Q: The target is the head-to-tail stopper from Corynebacterium: MIWQTPLRVVKAGREPDPYNPKGGKLTLDPDNGATLQDEEFLVECQPVELAEDTAAGTRVHTRTSWQVITRPGAHIDGLDATDGVLVDGIDGVLEIVGEIGRVNHDRLGHDEFTVTRWEG

The starting antibody Fv, numbered sequentially along each chain, is: VH: QVQLVESGPGRVKPSQTLSLTCTVSGDSISSEGTFWNWIRQPAGKELEWIGRIFYGGMPSYNPSLKSRVTISVDRSKNEFSLTLNSVTAADTAVYFCGRGYDSNYPEYWGQGTLVTVSS VL: AIQMTQSPSTLSASVGDRVTITCRASQDVYPYLAWYQQKPGKAPKLLIYDASTLQSGVPTRFSGSGSGTEFTLTISSLQPDDFASYYCQQNFSYITFGRGTKVEIK

Predicted structure:
């Protein structure tokens, strides 16, 4: 495993909502307050397939996603599952699917999470 | 073997823009997993990392310089460049370009070029 | 930013001496540390990476040790070619160099 792929966080913004000015929908659109952070993380980034269940509990599709794993000892502090990332070599903003796994160890602590294309 | 050669003017006036080019031979600037760095060293002082560009085109800059720095590539010429705006005498240094694999340890360095900022 | 503190800043030694140079990081950098040698008018040369891994072509009298915040470069028997400046460099978060240690003839 070689942690050589650069990644930067996109902090979510909020869309304007004339019916709910304080509770607008979270977005990764830079025109609606999403911001690319300066700090760069070197990660391992590998393609995976992500299956999604229906309301009836039946799998209906898979889509191309990537598993992201940070370097041993590296944590992306403040990353929220509503945020996104830019990963060098993958076009476009990627959104986080599910929870962020935060593994805490003396020497081997890291974060891991799954991302997929953000469909705007 | 990989060779890096810095080129550009040896003297730049204060408040102007410093521009340098690193010409790469023996490797492609687009080679997977490579980082292309700029590092500088004022006379008798410590090395300072300026920034790098990853083979996929994602630049990363020293936070203390980021407002003035741009690093770019010209893939057709196999070169990468440094632009440093609004220079002062404190920017006088020997400037090196460097190649790292896995981004973290520049292992091939150019010979360096002295840039003097003076009137 | 992670600060790197090298000691000593200057070291006087004789051929054959065992030389030890220390580098301390302001925060945990794990094993993500390198050592460079630089002679006047030349670019730095990579000696050690990942704290203890010897770069290809570097003499075995050079060794590195440490992890976390404290690292050591050792030259087991100093040779005439080893009078130079030595720099540590972390790459856990961006890149930061130490201020250097000049090894001079006694």
């Amino acid at each position: 495993m070689i942690w050589q792929t650069p990644l930067r966080v996109v902090k979510a913004g909020r869309e304007p909502d004339p019916y709910n000015p304080k509770g607008g929908k979270l977005t990764l659109d830079p025109d609606n307050g999403a911001t690319l952070q300066d700090e760069e993380f070197l990660v391992e980034c590998q393609p995976v397939e992500l299956a999604e269940d229906t309301a009836a509990g039946t799998r209906v599709h898979t889509r191309t996603s990537w598993q992201v794993i940070t370097r041993p000892g590296a944590h992306i502090d403040g990353l929220d599952a509503t945020d996104g990332v830019l990963v060098d070599g993958i076009d476009g903003v990627l959104e986080i699917v599910g929870e962020i796994g935060r593994v805490n160890h003396d020497r081997l602590g890291h974060d891991e999470f799954t991302v997929t294309r953000w469909e705007g | 073997q990989v060779q890096l050669v810095e080129s550009g003017p040896g003297r730049v006036k204060p408040s102007q823009t410093l521009s340098l080019t690193c010409t790469v031979s023996g490797d492609s600037i687009s080679s997977e997993g490579t980082f292309w760095n700029w590092i500088r060293q004022p006379a008798g002082k410590e090395l300072e990392w300026i920034g790098r560009i990853f083979y996929g085109g994602m630049p990363s800059y020293n936070p203390s310089l980021k407002s003035r720095v741009t690093i770019s590539v010209d893939r057709s010429k196999n070169e990468f460049s440094l632009t440093l705006n609004s220079v002062t005498a404190a920017d006088t240094a020997v400037y090196f370009c460097g190649r790292g694999y896995d981004s973290n340890y520049p292992e091939y360095w150019g010979q360096g070029t002295l840039v003097t900022v003076s009137s | 930013a992670i600060q790197m503190t090298q000691s000593p800043s200057t070291l006087s030694a004789s051929v054959g001496d065992r030389v030890t140079i220390t580098c301390r990081a302001s925060q945990d950098v794990y094993p993500y540390l390198a050592w460079y040698q630089q002679k006047p008018g030349k670019a730095p040369k990579l000696l050690i990476y990942d704290a203890s891994t010897l770069q290809s072509g570097v003499p075995t009298r050079f060794s590195g040790s440490g992890s976390g915040t404290e690292f050591t470069l050792t030259i087991s028997s100093l040779q005439p070619d080893d009078f130079a400046s030595y720099y540590c460099q972390q790459n856990f978060s961006y890149i930061t160099f130490g201020r250097g240690t000049k090894v001079e003839i006694k």

A: All structures and outcomes here are predicted by a model, and none has been measured.

Q: What do heavy P59->T and heavy D102->S do together?

A: The pair is predicted to strengthen binding. In CDR-H2, heavy P59 only grazes target E40, while threonine makes a backbone hydrogen bond to target R8, perhaps helped by the backbone NH that proline lacks. In CDR-H3, heavy 102 brushes target I2, W3 and Q4 as either residue. Elsewhere, light Y30 gains packing on target L108, and light F92 a backbone hydrogen bond to target R71. Neither change can take the credit alone, and both enter the baseline, the best design so far.

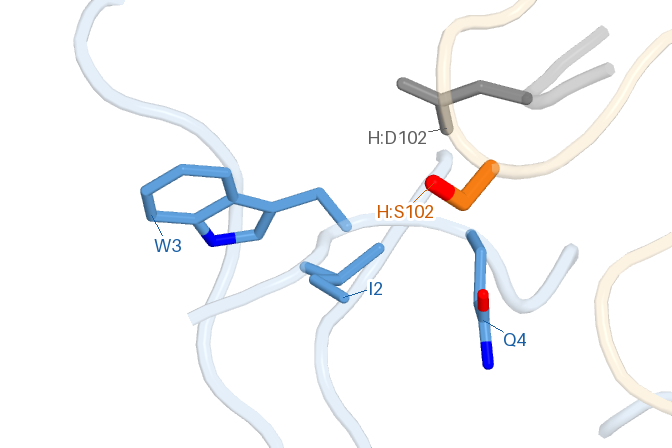
Heavy D102->S beside target I2, W3 and Q4, with the old side chain gray, the new one orange and the target's residues blue. In every panel, a dashed line is a polar contact in that particular model; the discussion ignores those that don't recur across predictions.

Q: What about heavy G56->N?

A: It is predicted to weaken binding sharply. Heavy G56, in CDR-H2, makes a backbone hydrogen bond to target D88. The mutant cannot be placed on the target with confidence, so its contacts are unknown. The loop may need glycine's small size or its unusual backbone angles. The baseline keeps G56.

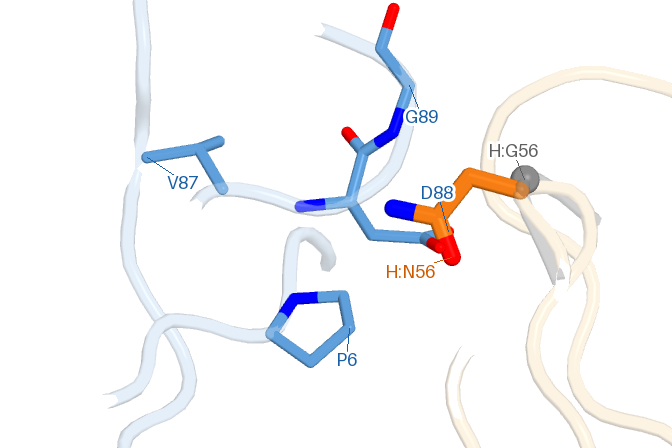
Heavy G56->N, laid onto the baseline's pose, near target P6, V87, D88 and G89.

Q: How does light S93->K fare?

A: This change is predicted to strengthen binding, and it joins the baseline. Neither serine nor lysine holds a steady target contact from this CDR-L3 position, so the contacts don't explain the gain. A positive charge might suit the acidic target stretch of D38, E39 and E40, but that is an inference.

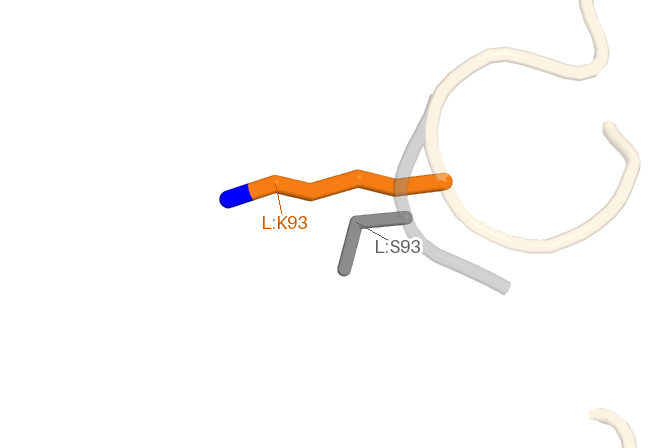
Light S93->K, with no target residue close enough to be drawn.

Q: What happens with heavy F54->I and heavy G56->A together?

A: The mutant is predicted to weaken binding greatly and is set aside. In the baseline, heavy F54 in CDR-H2 rests against target P6 and L42, and heavy G56 bonds through its backbone to target D88. With both replaced, no reliable binding arrangement emerges. Losing the ring, losing the glycine, or both could be responsible.

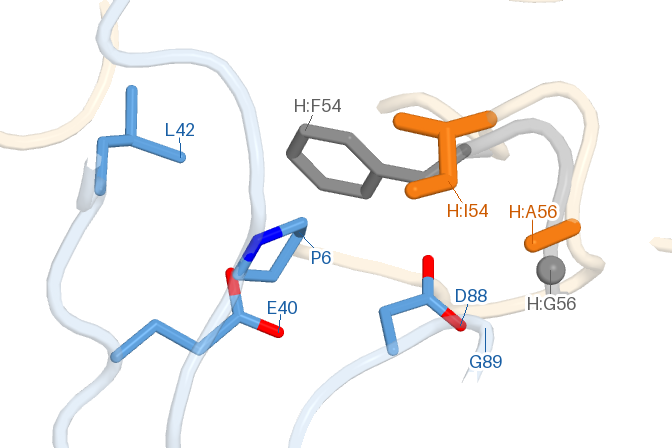
Heavy F54->I and heavy G56->A near target P6, E40, L42, D88 and G89.

Q: And heavy G56->L?

A: Leucine here is predicted to weaken binding severely, so glycine stays. The new side chain packs against target D88 and G89, but the backbone hydrogen bonds from heavy 56 and G57 to D88 both disappear. Heavy F54 also trades target L42 for D88, while heavy F35 picks up L42. Every mutant with a side chain at heavy 56 has fared badly, which suggests that the loop needs glycine to present its backbone to D88.

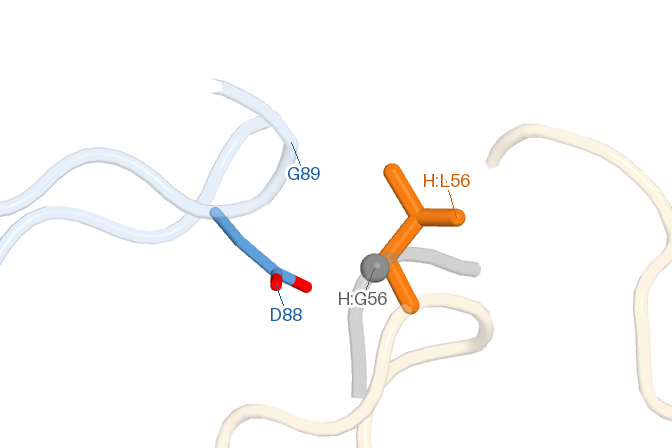
Heavy G56->L beside target D88 and G89.

Q: What does heavy F54->L do?

A: It is predicted to weaken binding by a wide margin. Phenylalanine touches both target P6 and L42, whereas leucine reaches only P6. Being hydrophobic is apparently not enough, and the broad ring may be needed to span the two. The baseline keeps F54.

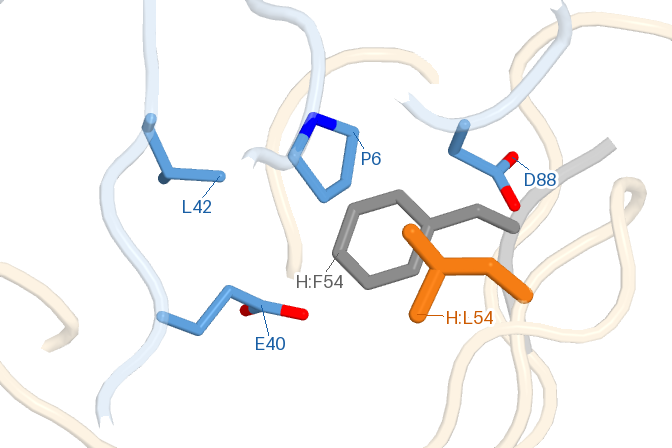
Heavy F54->L near target P6, E40, L42 and D88.

Q: How about heavy G33->N?

A: Predicted binding stays about the same. Heavy G33, in CDR-H1, only skims target W3. Asparagine settles against target Q4, and heavy S102 gains a backbone hydrogen bond to that residue. There seems to be room for a side chain here, but the added contacts bring no clear benefit, and the change is not kept.

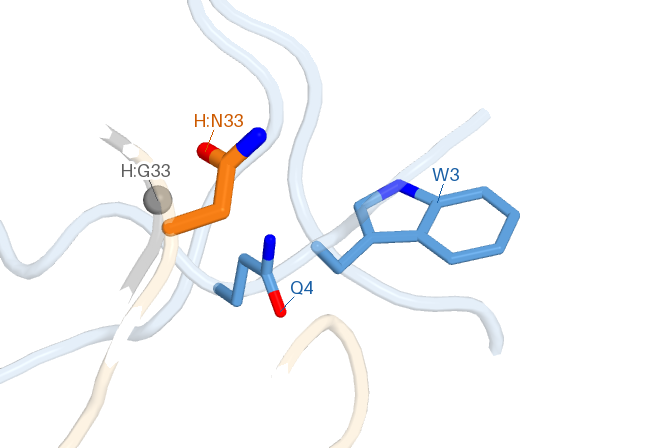
Heavy G33->N beside target W3 and Q4.

Q: What comes of heavy S60->Y?

A: Tyrosine is predicted to weaken binding, so serine remains. Heavy S60, in CDR-H2, has only slight contact with target E40. The larger ring lies against target E39 and E40 and hydrogen bonds to the E40 backbone. Meanwhile, heavy F54 gives up target L42 for T5 and D88, and heavy F35 takes up L42. The bulk may shift the loop's fit at a cost that outweighs the new contacts.

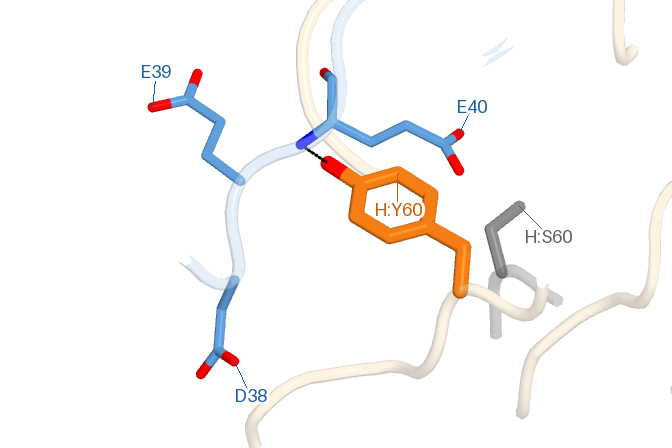
Heavy S60->Y beside target D38, E39 and E40.

Q: What is the effect of heavy F54->Q?

A: The change is predicted to weaken binding substantially and is dropped. Glutamine keeps the contact with target P6, touches D88 and hydrogen bonds to the Q4 backbone, but it loses L42, which heavy F35 now contacts. Heavy K66, in the framework, also comes close to the like-charged target R8. As with leucine, the likely problem is the missing ring across P6 and L42, for which a polar bond seems a poor substitute.

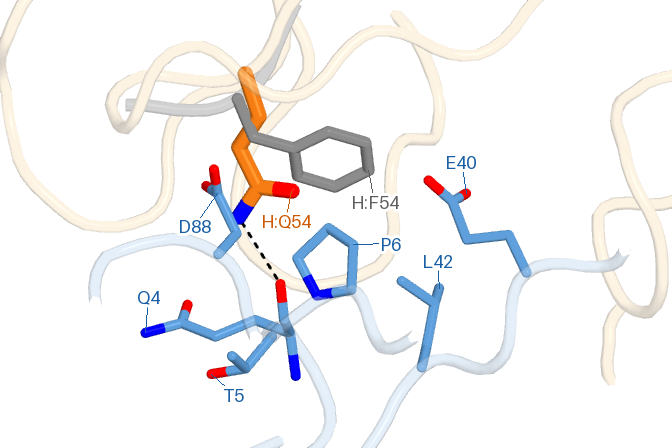
Heavy F54->Q near target Q4, T5, P6, E40, L42 and D88.

Q: And heavy Y55->N?

A: This makes little difference to predicted binding. Heavy Y55, in CDR-H2, hydrogen bonds to target W3, while the shorter asparagine merely brushes target D88. That bond appears dispensable, even though both neighbouring positions are so sensitive. With nothing gained, the baseline keeps tyrosine.

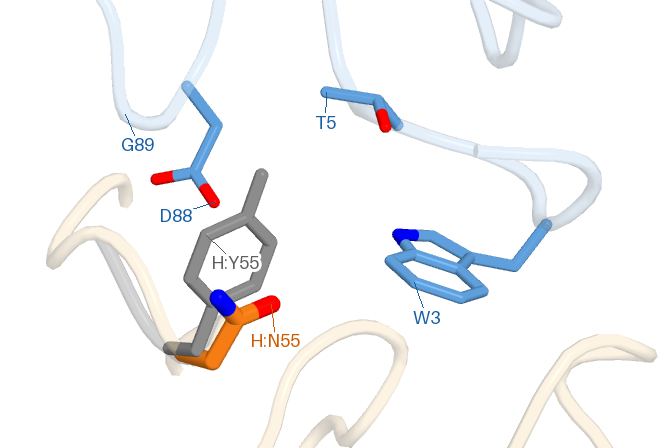
Heavy Y55->N near target W3, T5, D88 and G89.

Q: How does light Y32->I turn out?

A: It is predicted to weaken binding considerably. Light Y32, in CDR-L1, packs against target R71 and hydrogen bonds to the P72 backbone. Isoleucine still touches R71 but has no hydroxyl for that bond and no aromatic face to offer the arginine, and either loss could matter. New packing of light Y30 on target P72 and heavy K66 on target D38 does not compensate. Y32 stays.

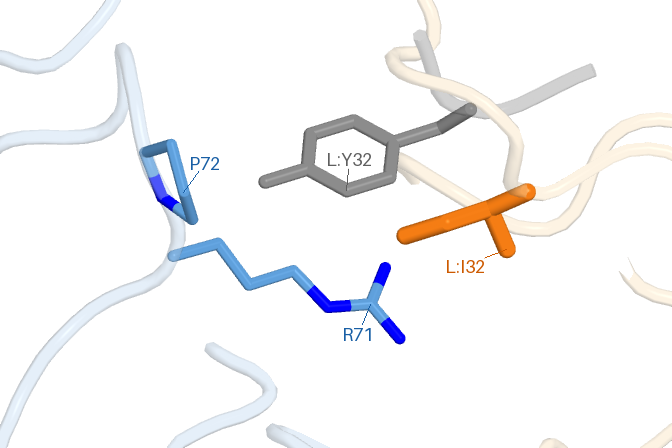
Light Y32->I beside target R71 and P72.

Q: What about light Y30->N?

A: Binding is predicted to be essentially unchanged. Light Y30, also in CDR-L1, lies against target G73, R107 and L108 and hydrogen bonds to the G73 backbone, whereas asparagine makes no lasting contact. The contacts don't explain why losing so much costs so little, and they show that a well-connected residue can still be replaceable. The baseline is left as it is.

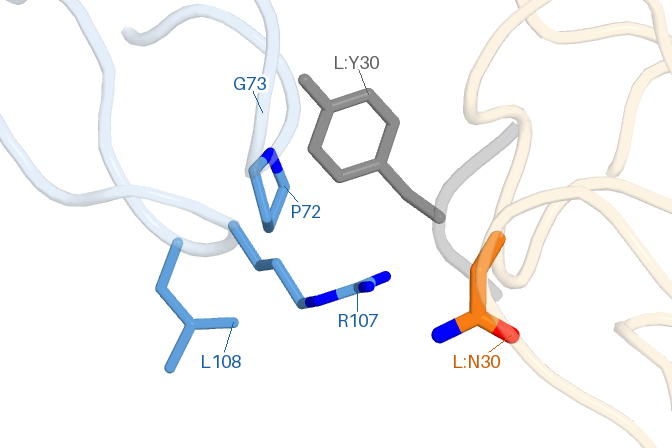
Light Y30->N near target P72, G73, R107 and L108.

Q: What does light Y94->R do?

A: Arginine is predicted to strengthen binding and becomes part of the baseline. In the preceding baseline, light Y94 in CDR-L3 has no stable contact with the target. Arginine forms salt bridges with target D38 and E40 and a hydrogen bond to the D38 backbone. Its long, positive side chain seems well matched to this acidic loop, enough to outweigh heavy M58 losing contact with target V87.

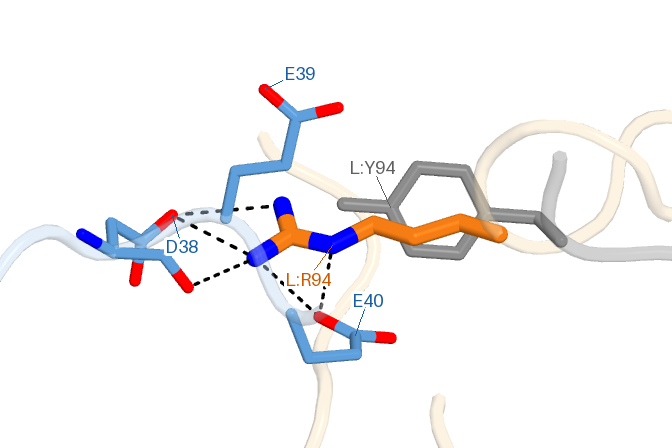
Light Y94->R beside target D38, E39 and E40.

Q: How do heavy T59->I and light Y32->E fare together?

A: Together they are predicted to weaken binding, and neither is kept. Heavy T59 has no steady contact in this baseline, while isoleucine makes a backbone hydrogen bond to target R8. Glutamate at light 32 still packs on target R71 and adds a salt bridge to it, but loses the bond to the P72 backbone. Light Y30 also lets go of target G73 and L108, while light R94 gains packing on target E40. Losing Y32 is a plausible cause, given the result for light Y32->I, but the two changes cannot be separated.

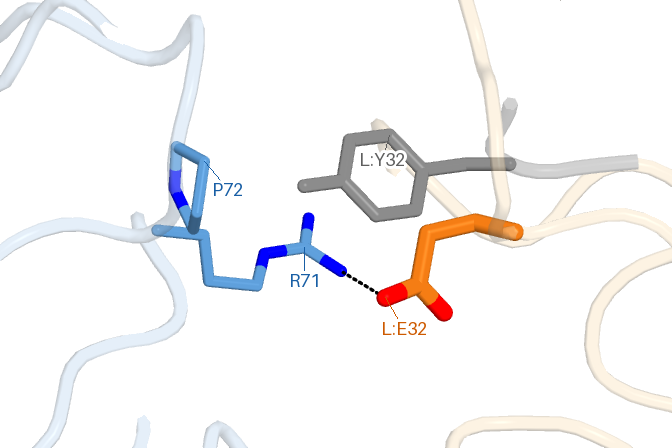
Light Y32->E beside target R71 and P72.

Q: Which design is best overall?

A: The one carrying heavy P59->T, heavy D102->S, light S93->K and light Y94->R. It is predicted to bind far more strongly than the starting design, with a confidently modelled interface in which light K93 also forms a salt bridge with target E39.

Its sequence is: VH: QVQLVESGPGRVKPSQTLSLTCTVSGDSISSEGTFWNWIRQPAGKELEWIGRIFYGGMTSYNPSLKSRVTISVDRSKNEFSLTLNSVTAADTAVYFCGRGYSSNYPEYWGQGTLVTVSS VL: AIQMTQSPSTLSASVGDRVTITCRASQDVYPYLAWYQQKPGKAPKLLIYDASTLQSGVPTRFSGSGSGTEFTLTISSLQPDDFASYYCQQNFKRITFGRGTKVEIK

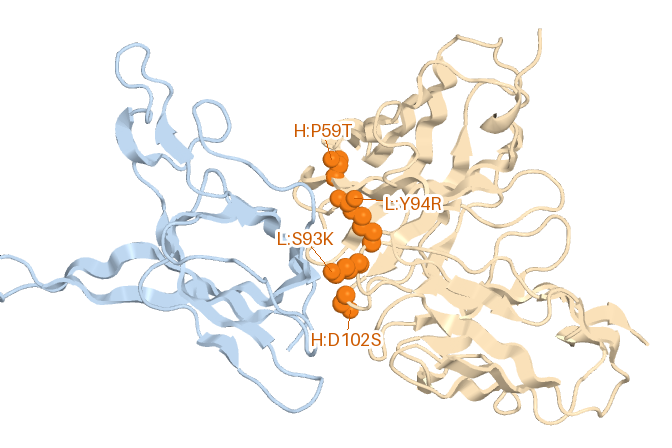
The whole final complex, with the target pale blue, the binder pale orange and the side chains that differ from the start as orange spheres.

Q: What does this target want from a binder?

A: The predictions favor an aromatic ring at heavy 54 spanning target P6 and L42, and glycine at heavy 56, where the loop's backbone bonds to target D88. They favor tyrosine at light 32, lying against target R71 and reaching the P72 backbone. Target D38, E39 and E40 suit positive side chains, with light K93 and R94 joining the salt bridges from heavy R52 and K66. Heavy T59 and S102 are supported as a pair, while heavy 33, heavy 55 and light 30 each tolerate asparagine.

The predictions argue against giving heavy 56 a side chain, removing the ring at heavy 54 or light 32, and putting a bulky residue such as tyrosine at heavy 60, even when the replacement makes new contacts of its own.